The target is an antibiotic biosynthesis monooxygenase from Pseudomonadota: MAMHVEVFRHRVDPDFQGEFDELYARMVTVVKGLKGYMSHKVFTAEDGEKVLIGYFEDFEAIEEWDVHPEHKYAKDRGKNGVFLEYDVVVAEVVEHHAMNFTGA

The starting binder is a nanobody, numbered sequentially along its chain: QVQLQESGGGLVQAGGSLRLSCAASGSSISTNSVGWYRQAPGKQREFVAISLTRGTVYAGSVKGRFTISRDNAKNTVYLQMNSLEPEDTAVYYCNVLEGTKEYWGQGTQVTVSA

Backbone model:
Amino acid sequence: MAMHVEVFRHRVDPDFQGEFDELYARMVTVVKGLKGYMSHKVFTAEDGEKVLIGYFEDFEAIEEWDVHPEHKYAKDRGKNGVFLEYDVVVAEVVEHHAMNFTGA
Amino acid sequence: QVQLQESGGGLVQAGGSLRLSCAASGSSISTNSVGWYRQAPGKQREFVAISLTRGTVYAGSVKGRFTISRDNAKNTVYLQMNSLEPEDTAVYYCNVLEGTKEYWGQGTQVTVSA
């Protein structure tokens, strides 16, 4: 199966920033342990919006991520207070070029 | 530097109980999330339980049988394991996250005999 990318745009409610930070740290531990995880990085836009870009070897890796108990808990918290808004796109990569890229 | 020391593992018959301890030094666990994971021979490390500031999460296979807790004064995390089954046989690891930095213990062996 082809490499997949997840693009997760979000804004955290400032009142829940501490909880978000805690959940994010746990989610990094979870996702790095999944077979098929490649890399991820979080960027901050000029207006404060965050985008997480994650790369996975295939769609199966994303499905495994989706059903993980710790991730299910975090998603529920996101829907119920932590996020002011969010958008998730999962896409199949059709072309990939890189120069000196480590993905760190 | 955070250091973690697990203890309390051993051999136990199915249906029995064990309490694992994870003593932390170098950082307070009161403001950090803590967790337990396990790895059985030939398998990948799997989630057991985490204690977050707002709640706890358990793997489905241990929910109702295991309880994660902590004693902030002793800077120690516990895993009470009841109604143990042979499938619970594994090396159990605690971890603590300080920001994005992961700290892991060396693990303690739990063996559950039929």
């Amino acid at each position: 199966m082809a490499m997949h990318v997840e693009v997760f745009r979000h804004r955290v409610d400032p009142d829940f920033q501490g909880e978000f930070d805690e959940l994010y740290a746990r989610m990094v531990t979870v996702v790095k342990g999944l077979k098929g995880y490649m890399s991820h990085k979080v960027f901050t836009a000029e207006d404060g919006e965050k985008v997480l870009i994650g790369y996975f070897e295939d769609f199966e890796a994303i499905e495994e991520w989706d059903v993980h108990p710790e991730h299910k808990y975090a998603k529920d918290r996101g829907k119920n207070g932590v996020f002011l808004e969010y958008d998730v796109v999962v896409a199949e990569v059709v072309e990939h070029h890189a120069m000196n890229f480590t993905g760190a | 530097q955070v250091q973690l020391q697990e203890s309390g593992g051993g051999l136990v018959q199915a249906g029995g109980s064990l309490r694992l301890s994870c003593a932390a030094s170098g950082s307070s666990i009161s403001t950090n999330s803590v967790g337990w994971y396990r790895q059985a021979p030939g398998k990948q490390r799997e989630f057991v339980a985490i204690s977050l500031t707002r709640g706890t999460v358990y793997a489905g296979s241990v929910k109702g049988r295991f309880t994660i807790s902590r004693d902030n004064a002793k800077n120690t995390v516990y895993l009470q394991m009841n109604s143990l089954e042979p499938e619970d046989t594994a090396v159990y690891y605690c971890n603590v996250l300080e920001g994005t930095k992961e700290y892991w213990g060396q693990g303690t062996q739990v063996t559950v005999s039929a």

All structures and binding effects here are computed rather than measured, so they may be mistaken.

Is the nanobody with S33K and N95D a poorer binder than the starting design? Yes, it is predicted to be far poorer. Binder S33 in CDR1 and N95 in CDR3 both hydrogen-bond to target R26, and with both replaced, no reliable binding arrangement emerges. Lysine may be repelled by that arginine, though the substitutions cannot be judged separately. The starting design stays.

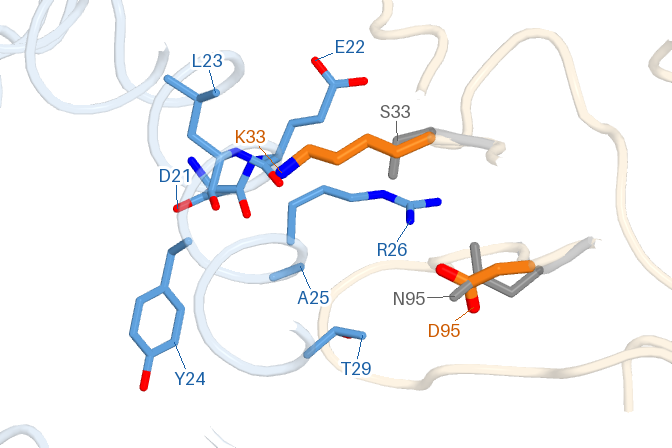
S33K and N95D overlaid on the earlier pose near target E22, R26 and T29, with old side chains gray, new ones orange and target residues blue. Dashes in these pictures mark polar contacts in a single prediction; the description keeps to bonds found in a majority of the models.

Which word fits L97Q: beneficial, detrimental or neutral? Detrimental, and strongly so in the prediction. Binder L97 in CDR3 rests against target A25 and R26. Glutamine keeps the A25 contact and hydrogen-bonds to target T29, but lets go of R26. Elsewhere, binder E102 stops packing against T29, while binder T53 gains packing against target E22. The new polar bond seems a poor exchange for leucine's nonpolar fit, and leucine stays.

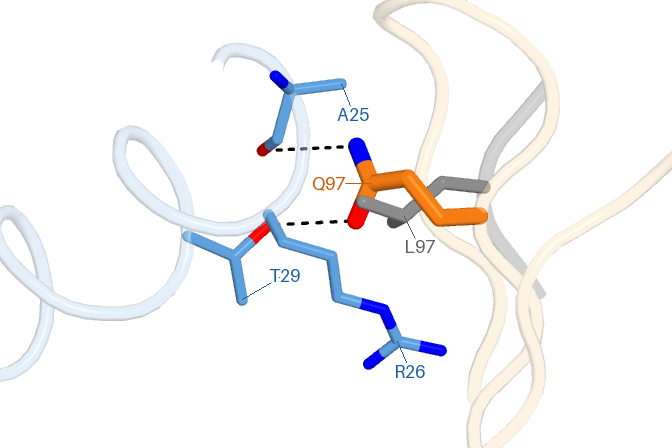
L97Q beside target A25, R26 and T29.

Does binding rise after I50W and V57S? No, predicted binding falls sharply. In CDR2, binder I50 lies against target R26 and E70, and binder V57 against target Y73. The variant cannot be placed with confidence and is dropped. Tryptophan may crowd the first site, while serine may offer the aromatic ring too little nonpolar surface.

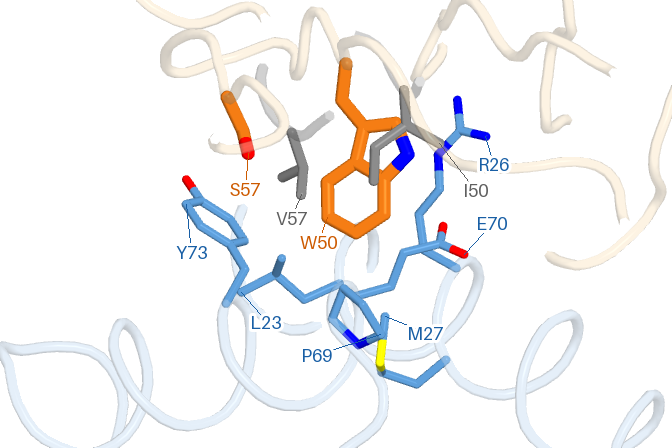
I50W and V57S near target R26, E70 and Y73.

Are S33D and N95L likely to hurt the interaction? Yes, they are expected to hurt it badly. The binder's serine and asparagine partners for target R26 are again replaced, and the new contacts are uncertain. Aspartate might seem a natural match for arginine, but hydrogen bonds depend on geometry, and leucine's side chain cannot form them. Neither substitution is kept.

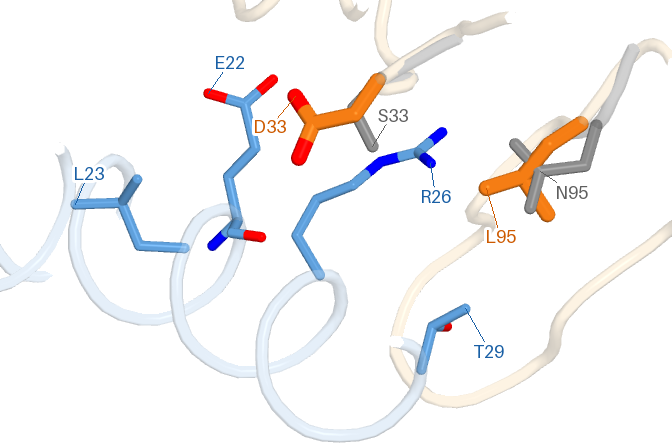
S33D and N95L overlaid on the earlier pose near target E22, R26 and T29.

Do R54G and V57N make a poorer binder than the best design so far? Yes, a much poorer one by prediction. Binder R54 in CDR2 forms a salt bridge with target E19, which glycine cannot supply, and asparagine puts a polar group where valine meets target Y73. Either could explain why this variant has no convincing fit, and it is set aside.

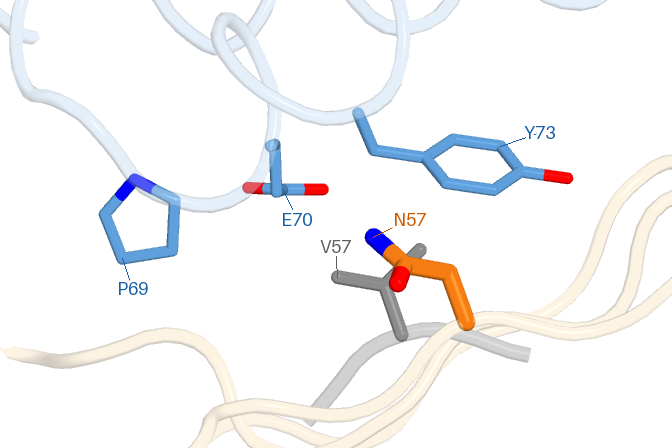
V57N near target P69, E70 and Y73.

Would you call N32Y with T53G beneficial, detrimental or neutral? The pair is predicted to be severely detrimental. Binder N32 in CDR1 only grazes target E22, whereas T53 in CDR2 holds it through hydrogen bonding that includes the backbone. The variant's position is unresolved, but losing threonine's hydroxyl, loosening the loop or adding a bulky ring could each disturb this patch. Both original residues stay.

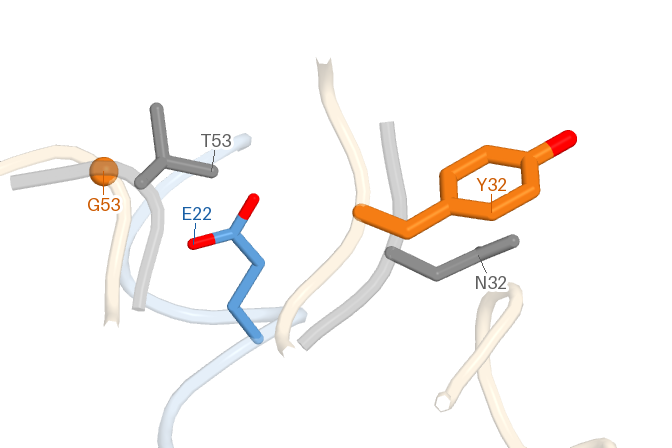
T53G and N32Y beside target E22.

Does V57Y alone strengthen binding? No, computed binding drops steeply. The binder's valine sits against target Y73, and although another aromatic ring might promise stacking, no dependable complex results. Because this step isolates one substitution, it suggests that the site has trouble accommodating so large a side chain. Valine is retained.

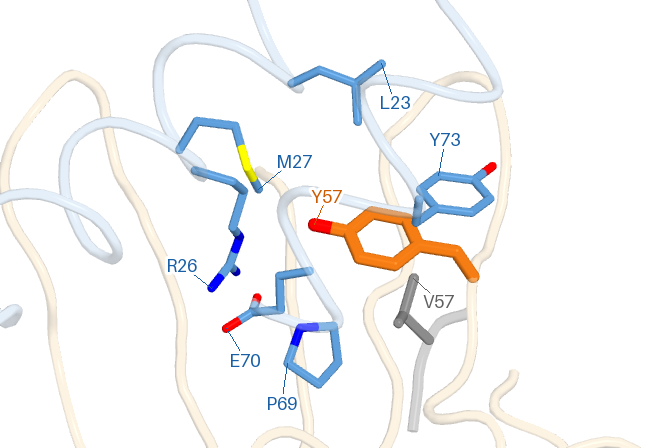
V57Y near target P69, E70 and Y73.

Could you say whether G55F and N95E are likely to harm the interaction? Yes, the predicted harm is large. Binder G55 in CDR2 just brushes target Y73, and binder N95 hydrogen-bonds to target R26. With no trustworthy placement for the variant, one can only infer that phenylalanine strains the loop or that glutamate, despite its attractive charge, is too long. The pair is discarded.

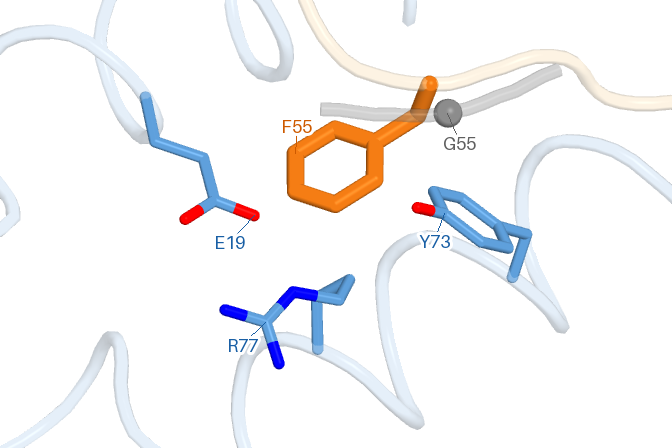
G55F near target E19, Y73 and R77.

Is the variant with G35F and G99S a poorer binder? Yes, it is modelled as far poorer. Binder G35 in CDR1 makes only marginal contact with target R26, as does G99 in CDR3 with target A25. Where their replacements would sit is unclear. A glycine can be useful for the room it leaves, and a phenyl ring may take space that R26 needs. Both glycines remain.

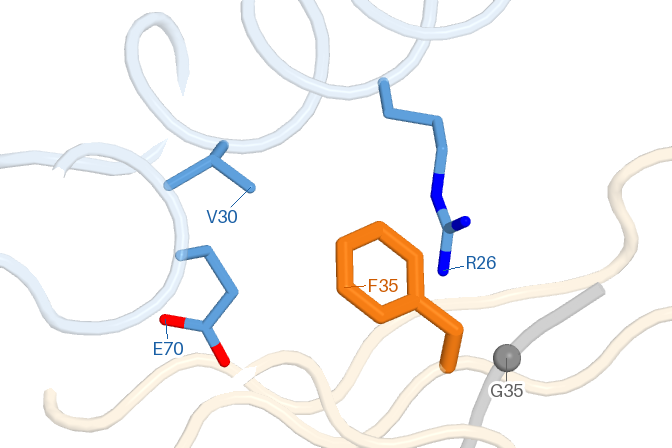
G35F near target R26, V30 and E70.

Is the combination of R54Y and V57I beneficial, detrimental or neutral? It is predicted to be detrimental. Binder Y54 lies against target G18, E19 and E22, with a backbone hydrogen bond to E22, but arginine's salt bridge to E19 is gone. Binder I57 still meets target Y73.

Farther away, binder L97 gains contact with target T29, binder E102 loses its hydrogen bond to that threonine, and binder F47 parts from target H68. Broader packing may not repay the lost polar interactions, so the starting design stands.

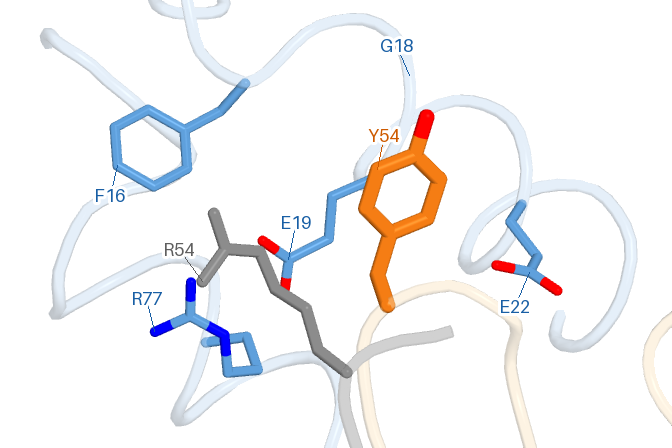
R54Y near target G18, E19 and E22.

Does binding increase with N32V and G35R? No, it is expected to fall a long way. The original CDR1 residues lightly touch target E22 and R26, respectively, and the variant finds no credible position. Arginine at binder position 35 would bring bulk and positive charge close to R26, a plausible cause that this pairing cannot establish. Neither is adopted.

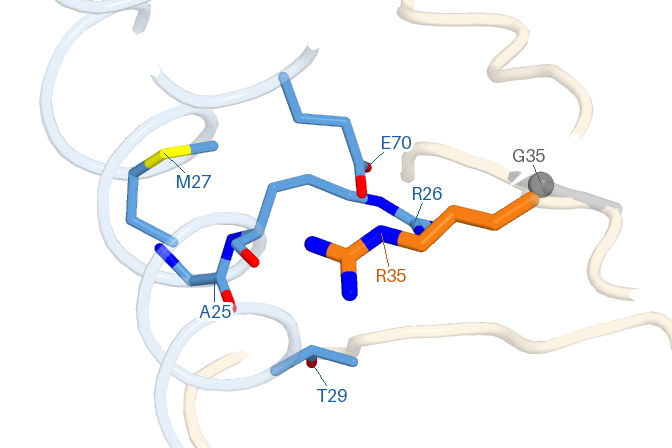
G35R overlaid on the earlier pose near target R26, T29 and E70.

Would you expect L52K and G99W to hurt the interaction? Yes, they are predicted to hurt it greatly. Binder L52 in CDR2 spans target E22 and Y73, while binder G99 skims target A25. Lysine could in principle pair with E22, but there is no reliable structure to support that. Lost nonpolar packing or tryptophan's bulk may be responsible, and both substitutions are left behind.

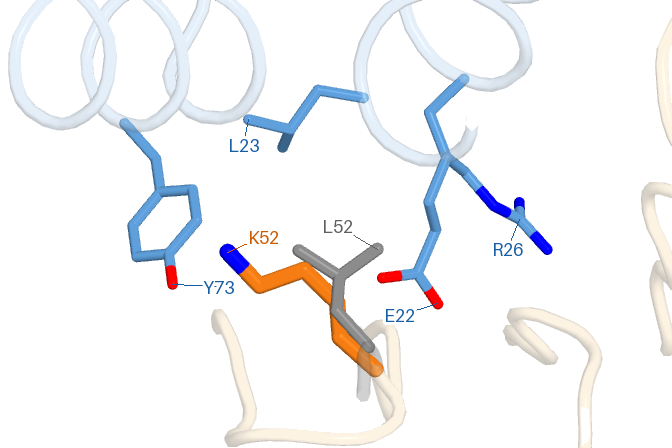
L52K overlaid on the earlier pose near target E22, R26 and Y73.

Is the nanobody a poorer binder with V34I and G55N? Yes, its predicted binding is much weaker. Binder V34 in CDR1 hardly reaches target R26, and binder G55 hardly reaches target Y73. Such faint contacts do not explain the loss, and the variant's own contacts cannot be read with confidence. The best design so far is unchanged.

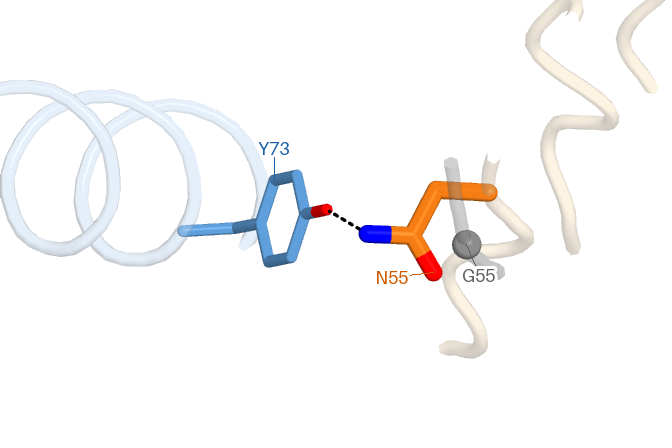
G55N beside target Y73.

How would you classify V57I with L97K: beneficial, detrimental or neutral? Highly detrimental, according to the prediction. The binder's valine contacts target Y73 and its leucine contacts target A25 and R26, but the variant has no well-defined fit. Lysine beside R26 is a reasonable suspect, since I57 keeps its Y73 contact when paired with R54Y. The pair is not carried forward.

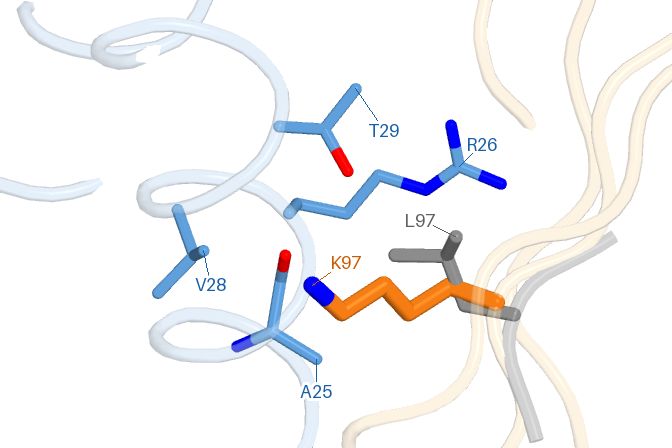
L97K overlaid on the earlier pose near target A25, R26 and T29.

Does binding improve after S33L and L97Q? No, modelled binding declines heavily. Leucine removes the hydroxyl of binder S33, a hydrogen-bonding partner of target R26, and glutamine replaces the leucine lying against that same arginine. The resulting arrangement is uncertain. Since L97Q is already very unfavorable alone, this step says little about S33L, and neither is kept.

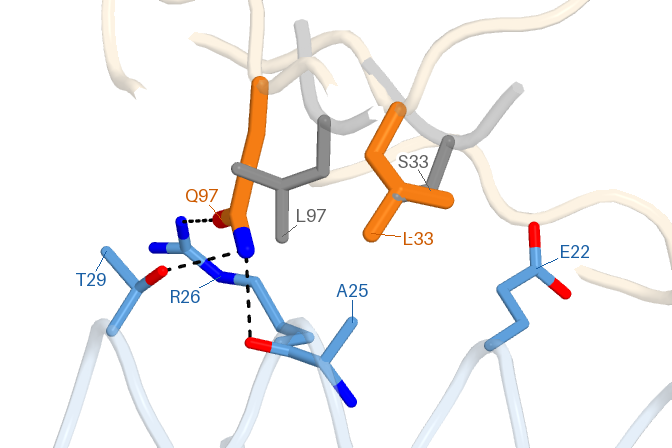
L97Q and S33L near target E22, A25, R26 and T29.

Is the interaction likely to suffer from S33D and E102T? Yes, it is predicted to suffer severely. Binder S33 nestles against target E22 and R26, while E102 in CDR3 touches and hydrogen-bonds to target T29. No clear binding mode survives. Aspartate may be repelled by E22, and the shorter threonine may fail to reach T29. The starting design remains in place.

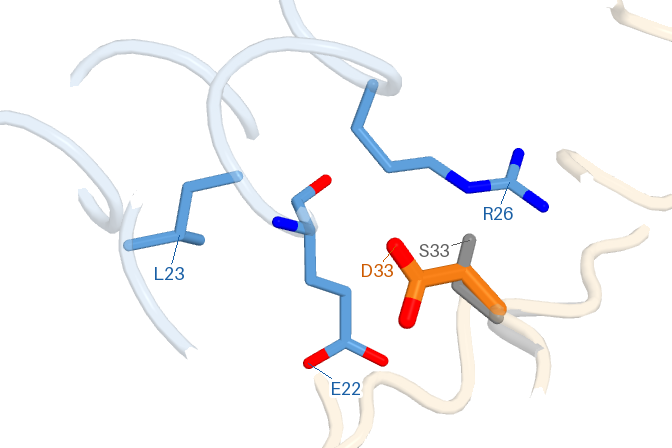
S33D overlaid on the earlier pose near target E22, L23 and R26.

Is the I50V variant a poorer binder than the best design so far? No, it is predicted to be a better one. Valine keeps isoleucine's contacts with target R26 and E70, and nearby binder L52 now also rests against R26. Trimming one carbon while staying branched and nonpolar may let CDR2 settle more comfortably around the arginine. I50V is carried forward.

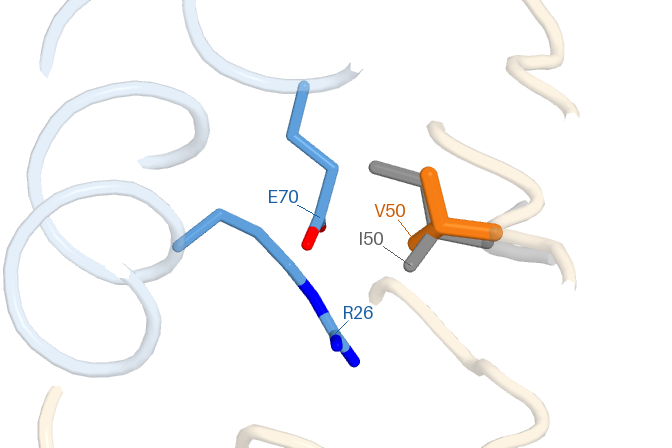
I50V beside target R26 and E70.

Added to that design, are T53S and A59V beneficial, detrimental or neutral? Beneficial, the prediction says. In CDR2, serine preserves threonine's hydrogen bonding to target E22, and V59, like the alanine before it, only grazes target P69. Binder T100 in CDR3 gains packing against target Y24 and A25, while binder S33 loses its packing against target R26 but still hydrogen-bonds to it. A small shift in how the nanobody sits may explain the gain, though neither substitution can claim it alone. Both are kept.

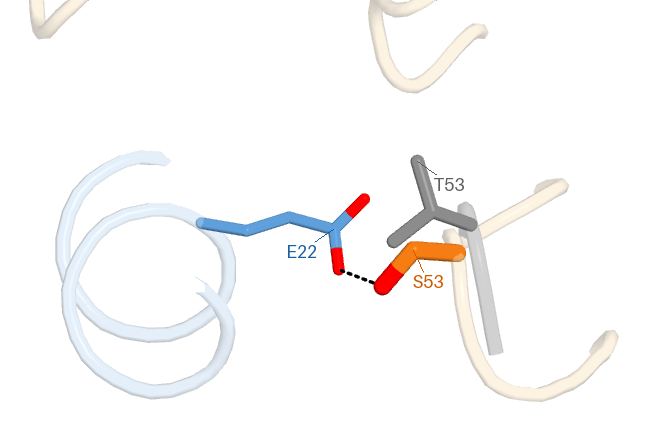
T53S beside target E22.

Does binding rise when G99N is added? No, it is predicted to fall. Glycine and asparagine at this CDR3 position both make only glancing contact with target A25, so the contacts offer no explanation. The loop may benefit from glycine's flexibility, and G99 stays.

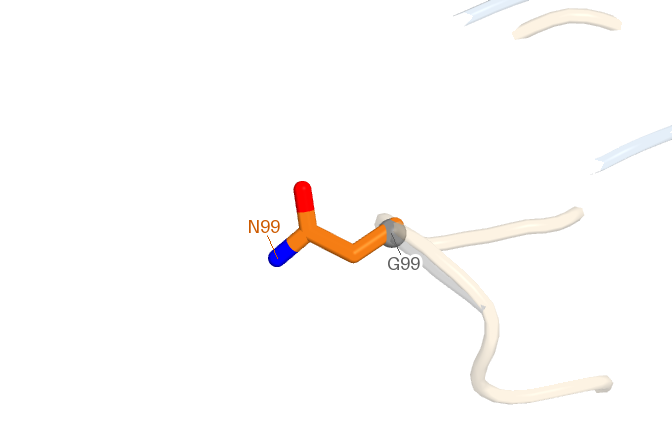
G99N, with no target residue near enough to be drawn.

The best design overall carries I50V, T53S and A59V: QVQLQESGGGLVQAGGSLRLSCAASGSSISTNSVGWYRQAPGKQREFVAVSLSRGTVYVGSVKGRFTISRDNAKNTVYLQMNSLEPEDTAVYYCNVLEGTKEYWGQGTQVTVSA

It is predicted to bind better than the starting nanobody, with moderate confidence in its modelled interface.

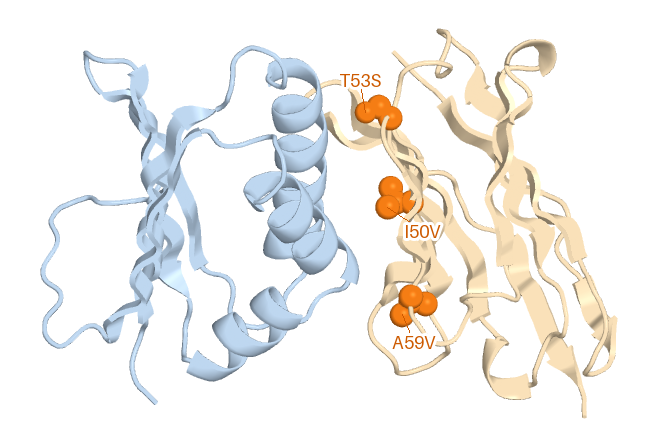
The whole final complex, with the target pale blue, the binder pale orange and the I50V, T53S and A59V side chains as orange spheres.

So what does this target want from a binder? The predictions favor a close fit around target R26, on a largely helical surface. Binder S33, N95 and framework Y37 supply uncharged hydrogen-bonding groups for this arginine, with Y37 also bonding to target E70. Binder V50, L52 and L97 add aliphatic packing around it. Single substitutions give the clearest guidance here, favoring valine over isoleucine at position 50 and leucine over glutamine at 97.

Around that center, the favored design has a small hydroxyl side chain at binder position 53 for target E22, and arginine at 54 for target E19, even though it also lies near the like charge of target R77. A compact nonpolar residue at 57 meets target P69 and Y73. Binder T100 rests against target Y24 and A25, binder E102 reaches target T29, and the aromatic framework residue F47 covers target H68, P69 and E70. Binder Y37, F47 and T100 are never varied, so their roles are inferred from contacts alone.

The predictions argue against tyrosine at binder position 57 and asparagine at 99. More tentatively, because the evidence comes from paired substitutions, they discourage bulky residues at 35 and 50, replacing the glycine at 55, giving up the salt bridge at 54, and placing new charges of either sign around target R26. They favor small, conservative changes in CDR2 that preserve the existing hydrogen bonds and nonpolar character.